The target is a YdgH/BhsA/McbA-like domain-containing protein. Its site consists mainly of strands and loops, where nonpolar side chains lie among charged and polar ones. The binder is an antibody Fv, with heavy (HC) and light (LC) chains each numbered sequentially.

Target: MAMRRFTPLLLALLLGGCSVLQGTPEAPPPKTDRPQEIQKNQTEGLQKIGTVSTMIYGSPMDVEADIKAKVTAAKADYYVIVMIDDTMVPGQWYSQAIMYRKP

Starting design: VH: QVQLVESGGGVVRPGRSLRLSCAASGFGARLSAANWVRQAPGKGLEWVAYIDSYRGEKYYRDSVKGRFTISRDDSKNTLYLQMNSLRTEDTAVYYCAREDPIFTPSGDIVNKMLVWGLGTTVTVSS VL: DIVMTQSPLSLSVTPGEPASISCRSSQSLVFNGGSSDLDWYLQKPGHSPQLLIYLASNRASGVPDRFSGSGSGTEYTLKISRVEAEDVGVYYCMQDYSWHYTFGQGTKLEIK

Co-folded model of the target and the binder:
Amino acid sequence: MAMRRFTPLLLALLLGGCSVLQGTPEAPPPKTDRPQEIQKNQTEGLQKIGTVSTMIYGSPMDVEADIKAKVTAAKADYYVIVMIDDTMVPGQWYSQAIMYRKP
Amino acid sequence: QVQLVESGGGVVRPGRSLRLSCAASGFGARLSAANWVRQAPGKGLEWVAYIDSYRGEKYYRDSVKGRFTISRDDSKNTLYLQMNSLRTEDTAVYYCAREDPIFTPSGDIVNKMLVWGLGTTVTVSS
Amino acid sequence: DIVMTQSPLSLSVTPGEPASISCRSSQSLVFNGGSSDLDWYLQKPGHSPQLLIYLASNRASGVPDRFSGSGSGTEYTLKISRVEAEDVGVYYCMQDYSWHYTFGQGTKLEIK
């Protein structure tokens, strides 16, 4: 049936696309007025401009919000969040992002 | 103090599979972002794979892409490397290495491979 | 991938004398106007690698001050002001500027 052929292909592309694309270079999305979160495999050709970090009490969501605010203040075009954990001080969440600019 | 202990190495024929494990233990043990790094006999260090501690994003050196899969189980503080379709050139000691934050003199934070396991040996021979 | 090239590949040093190891990258490792994503590791015989220097010039915790790193752009140097017997091993430069980490070939340091 046409629907069965289309459905498995679409599902396979979505699932296989994520699996196949992991670890292969791909272009970042077009630049916008706001910093965009990307994955490390989308950073080829971008200029690494630094890192931002945070360490606060709260939840992982509070840490993510603080990181995003710092990335925005630094006027990065893109960023990659590389960690969120509380291993340094129990109960205090820590996160770090690498920032990039399109040349 | 945190310790990383690899296991699962062995001797296998080409085309077979092995699964390596790396267990983090000790006070405050967590995986954080982590890597597999290998060293063939008499050769230098070679980065193999990385997994982050955020969304579980995974990256591989080209020569193992499609054959090896890095994964983690945070409930067990254990990192894995599933190695399929093994080749003789995959023969090496395999280390796991955890990335830890370091405060720079300027007050910035960077992540570096500070905690390394003792390694587990994989031999692929006919 | 960023290619890391070390020189020399082997080095014999009399105890108490200085040693110098060079590392060249196939592209600049500089970010943020001066910092470089270049690290140095030491692997002592029979041991796992250990971080010595990060960001080209910062000593990792517990590393003696006889170790120093310098350089920028595509050229970096590790220096040991007075080599001791415990410094024997293989030294690697490594870059994590890109998402594919790469090591130099290694420099084996031996005592003469």

All structures and binding outcomes here are computed, not measured. Each step compares one mutation with the reference, the best design so far. Binder residues carry HC or LC, and unprefixed residues belong to the target.

## Step 1: HC Asp52Pro

The predicted verdict on HC Asp52Pro is greatly reduced binding. The CDR-H2 aspartate only grazes Ile81 and Val82, and the variant cannot be placed reliably on the target. Contacts do not explain the loss, though proline may distort the loop.

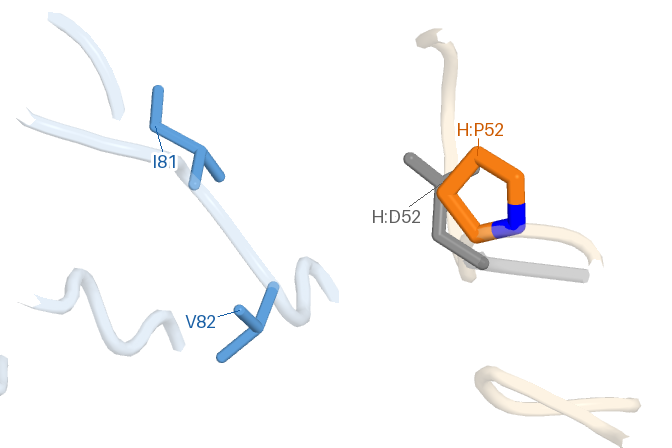
HC Asp52Pro near Ile81 and Val82, with the old side chain gray, the new one orange and target residues blue. Here and below, any dashes link polar atoms that lie close in one sampled model; the text counts only contacts that most of the models share.

## Step 2: HC Tyr54Asn

For HC Tyr54Asn, the model expects binding to fall sharply. This CDR-H2 tyrosine hydrogen-bonds to Glu64 and rests against Glu64, Ile81 and Ile84. No dependable complex emerges with asparagine, which is probably too small and polar to cover that patch.

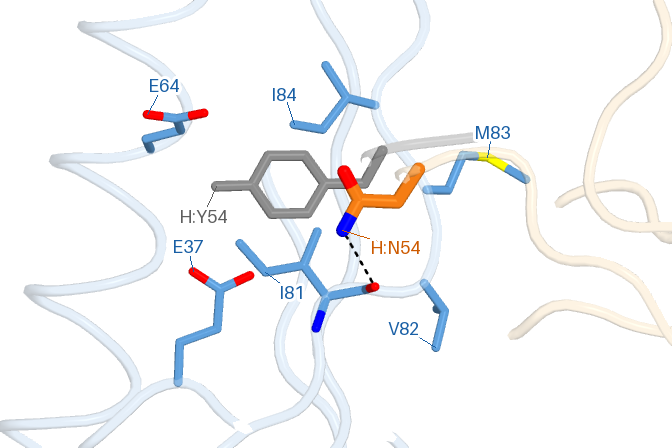
HC Tyr54Asn with target Glu64, Ile81 and Ile84.

## Step 3: HC Asn111Ile

Set against the reference, HC Asn111Ile shows superior predicted binding and is carried forward. In CDR-H3, the asparagine's hydrogen bond to Gln96 gives way to packing against Val82, Met83 and Gln96, a largely nonpolar surface that plausibly suits isoleucine. Elsewhere, HC Arg55 gains a salt bridge to Glu64.

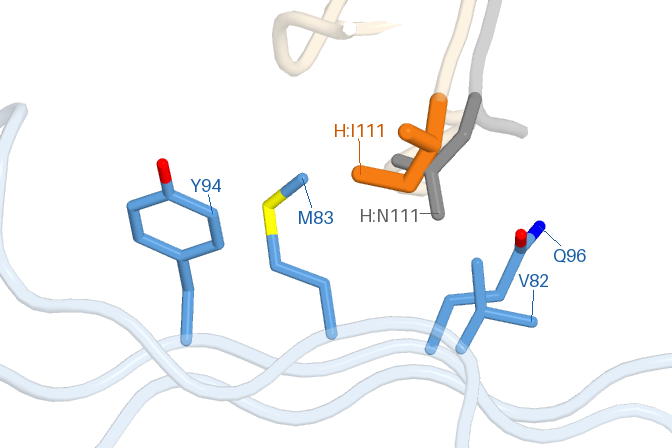
HC Asn111Ile with target Val82, Met83 and Gln96.

## Step 4: HC Ile109Val

The computed verdict on HC Ile109Val is reduced binding. The CDR-H3 isoleucine lies against Ser53, and its backbone hydrogen-bonds to Ser53 and Gln96. Valine keeps the Gln96 bond but leaves Ser53 for Tyr94, suggesting that the shorter side chain seats the loop differently.

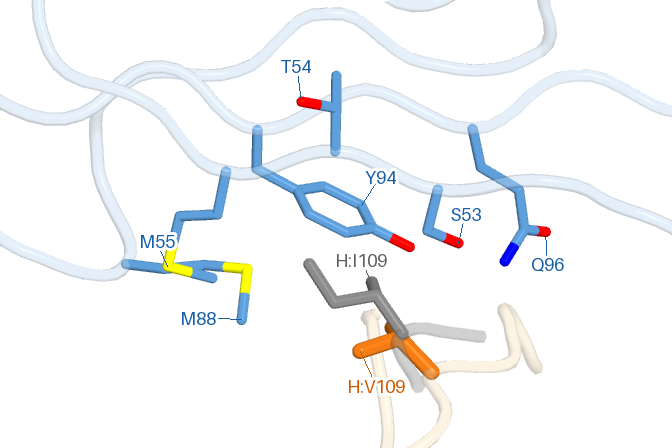
HC Ile109Val with target Ser53, Tyr94 and Gln96.

## Step 5: HC Arg30Tyr

For HC Arg30Tyr, binding is expected to drop steeply. Both residues touch Thr87 from CDR-H1, but only arginine forms salt bridges with Asp85 and Asp86. This acidic stretch appears to need a positive charge, which tyrosine cannot supply.

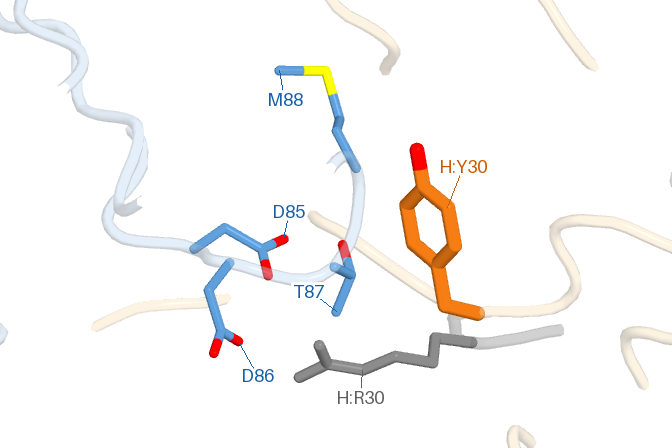
HC Arg30Tyr with target Asp85, Asp86 and Thr87.

## Step 6: LC Trp99Leu

The LC Trp99Leu variant is far inferior to the reference in modelled binding. The CDR-L3 tryptophan spans Gly23, Lys40 and Asn41, whereas leucine reaches only the latter two, and some CDR-H3 contacts also lapse. The broad indole ring may be needed to bridge the two target segments.

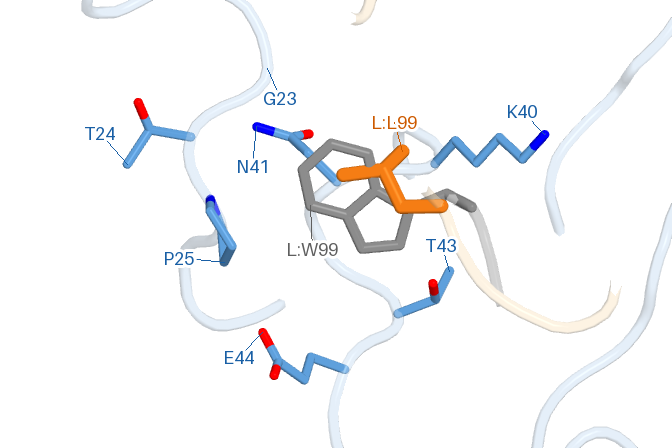
LC Trp99Leu with target Gly23, Lys40 and Asn41.

## Step 7: HC Pro101Phe

The prediction for HC Pro101Phe is weaker binding. Phenylalanine retains the CDR-H3 proline's contacts with Met88 and Tyr94 and adds Met83 and Asp85. However, the hydrogen bonds from HC Ser32 to Asp85 and HC Ile109 to Ser53 disappear, as does the HC Arg55 bridge to Glu64. The added bulk seems to unsettle the polar contacts.

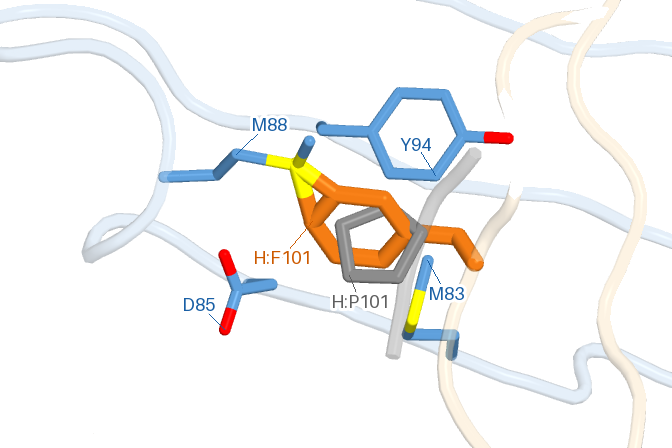
HC Pro101Phe with target Met83, Asp85, Met88 and Tyr94.

## Step 8: HC Tyr59Gln

For HC Tyr59Gln, the model expects binding to rise, and the variant becomes the reference. The CDR-H2 tyrosine lies against Gly23, Lys40 and Asn41 and hydrogen-bonds to the Lys40 backbone, while glutamine merely brushes them. The benefit may be indirect: HC Glu57 gains contacts with Lys40 and the Asn41 backbone, and LC Trp99 reaches Val82.

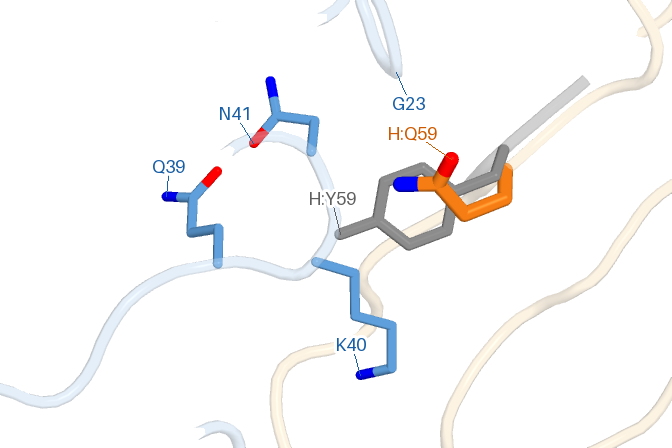
HC Tyr59Gln with target Gly23, Lys40 and Asn41.

## Step 9: HC Asp52Asn

HC Asp52Asn surpasses the reference in predicted binding and is kept. The aspartate by now forms a salt bridge with Lys40, whereas asparagine makes no lasting target contact. Nearby, HC Tyr54 leaves Glu64, settles on Val82 and hydrogen-bonds to the backbone of Val82 and Met83. This closer fit to the strand may outweigh the lost ion pair.

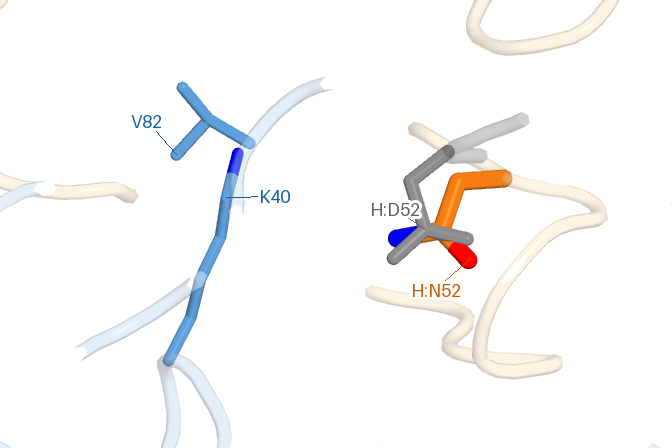
HC Asp52Asn with target Lys40 and Val82.

## Step 10: HC Ala33Leu

The modelled verdict on HC Ala33Leu is much weaker binding. The CDR-H1 alanine scarcely reaches Met83. Leucine presses against it, but HC Tyr54 gives up its bonds to the Val82 and Met83 backbone and returns to Glu64. The larger side chain probably crowds that arrangement.

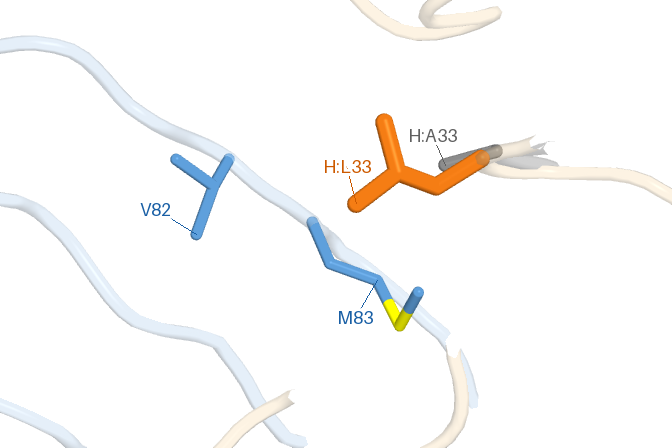
HC Ala33Leu with target Val82 and Met83.

## Step 11: LC Asp37Ile

For LC Asp37Ile, the model expects a large fall in binding. The CDR-L1 aspartate forms a salt bridge with Lys48, while isoleucine finds no stable partner. Losing this charge pair is the likeliest cause, although HC Arg30 also loses its bridge to Asp85.

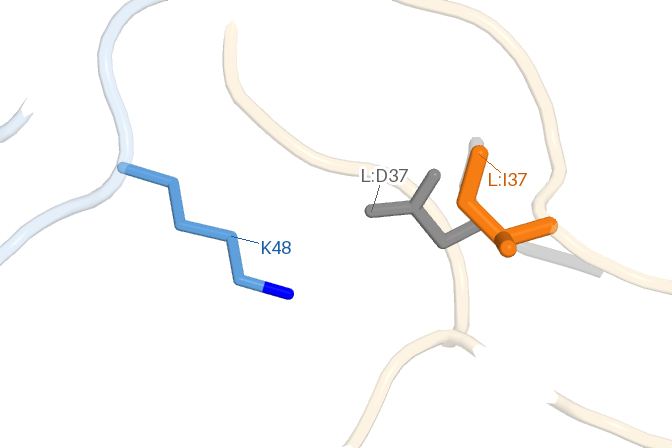
LC Asp37Ile with target Lys48.

## Step 12: HC Gln59Tyr

Against the reference, HC Gln59Tyr has superior computed binding and is carried forward. Glutamine at this stage offers a hydrogen bond to the Gly23 backbone. Tyrosine covers Gly23, Lys40 and Asn41 and hydrogen-bonds to Asn41 and the Lys40 backbone. This reverses step 8, with HC Asp52Asn the only intervening change. The preference may depend on that residue or reflect uncertainty in the predictions.

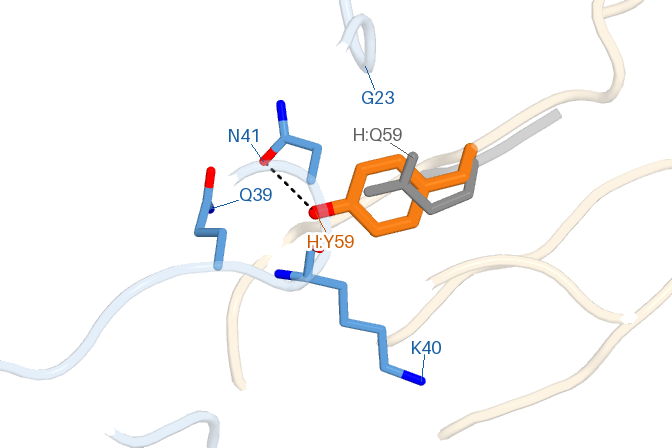
HC Gln59Tyr with target Gly23, Lys40 and Asn41.

## Step 13: LC Asn32Leu

The predicted verdict on LC Asn32Leu is essentially unchanged binding, so the reference keeps asparagine. Both residues rest on Ile49 from CDR-L1. The leucine backbone adds a hydrogen bond to the Lys48 backbone, and CDR-L3 also gains bonds to Lys48, without evident benefit.

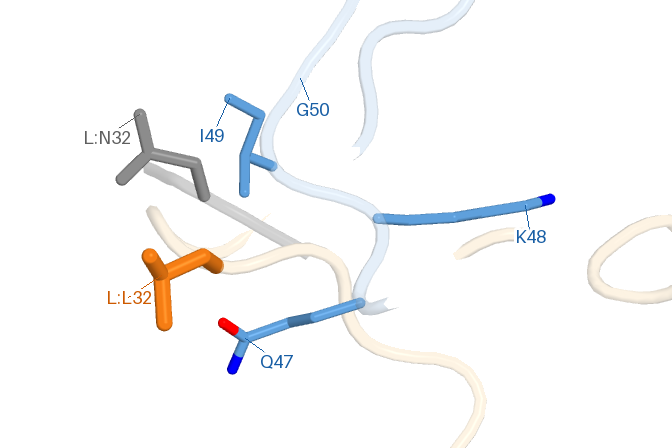
LC Asn32Leu with target Lys48 and Ile49.

## Step 14: HC Tyr50Asn

For HC Tyr50Asn, binding is expected to fall substantially. The CDR-H2 tyrosine lies against Lys40, and asparagine replaces that packing with a hydrogen bond. HC Tyr54 also loses its bonds to the Val82 and Met83 backbone, so the HC Tyr50 ring may both cushion the lysine and support the loop.

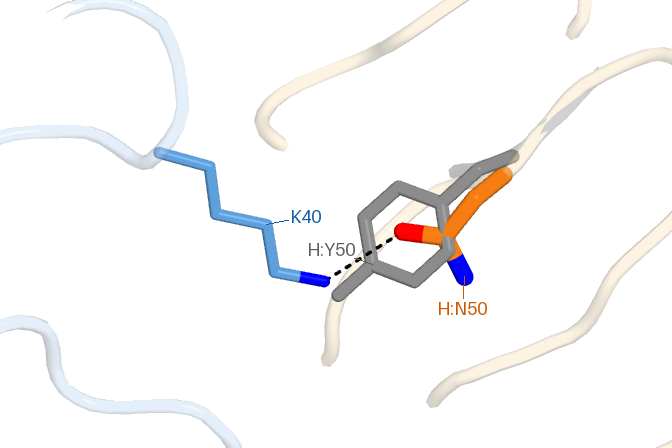
HC Tyr50Asn with target Lys40.

## Step 15: HC Ile109Ser

The HC Ile109Ser variant is inferior to the reference in predicted binding. Isoleucine packs against Ser53 and bonds to it through its backbone. Serine hydrogen-bonds to Ser53, Tyr94 and Gln96, but HC Arg30 loses its bridge to Asp85 and HC Ile111 its backbone bond to Gln96. As with valine, a smaller residue may seat the loop less well.

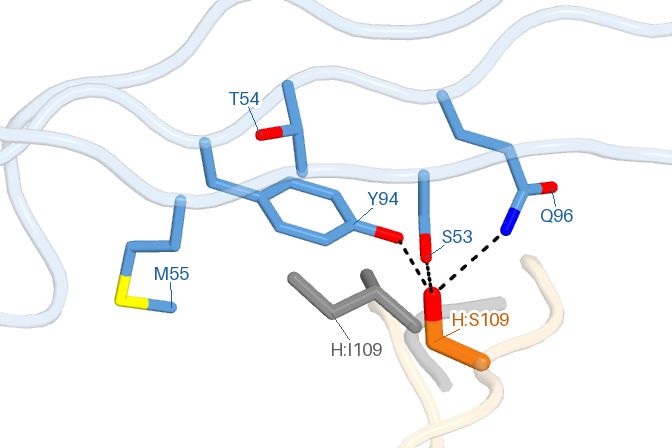
HC Ile109Ser with target Ser53, Tyr94 and Gln96.

## What the target asks of a binder

The best design is the reference from step 12. It differs from the start by HC Asp52Asn + HC Asn111Ile and is predicted to bind far better.

Final design: VH: QVQLVESGGGVVRPGRSLRLSCAASGFGARLSAANWVRQAPGKGLEWVAYINSYRGEKYYRDSVKGRFTISRDDSKNTLYLQMNSLRTEDTAVYYCAREDPIFTPSGDIVIKMLVWGLGTTVTVSS VL: DIVMTQSPLSLSVTPGEPASISCRSSQSLVFNGGSSDLDWYLQKPGHSPQLLIYLASNRASGVPDRFSGSGSGTEYTLKISRVEAEDVGVYYCMQDYSWHYTFGQGTKLEIK

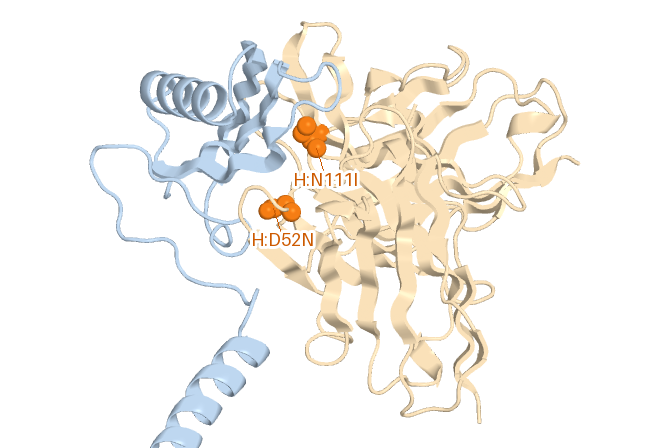
The final complex, with the target pale blue, the binder pale orange and the side chains of HC Asp52Asn + HC Asn111Ile as orange spheres.

The predictions favor complementary charges, with HC Arg30 facing Asp85 and Asp86 and LC Asp37 facing Lys48. They favor aromatic rings, with HC Tyr54 along the strand from Ile81 to Ile84, and HC Tyr50 and LC Trp99 around Lys40. In CDR-H3 they prefer branched nonpolar side chains, HC Ile111 against Met83 and Gln96 and HC Ile109 against Ser53. Neutral asparagine suits HC position 52, and in its presence tyrosine is preferred at HC position 59. LC position 32 accepts either asparagine or leucine.

The predictions disfavor proline at HC position 52, added bulk at HC positions 33 and 101, a smaller residue at HC position 109, and removal of the charges and rings named above. A new local contact is a poor bargain when it displaces established ones elsewhere.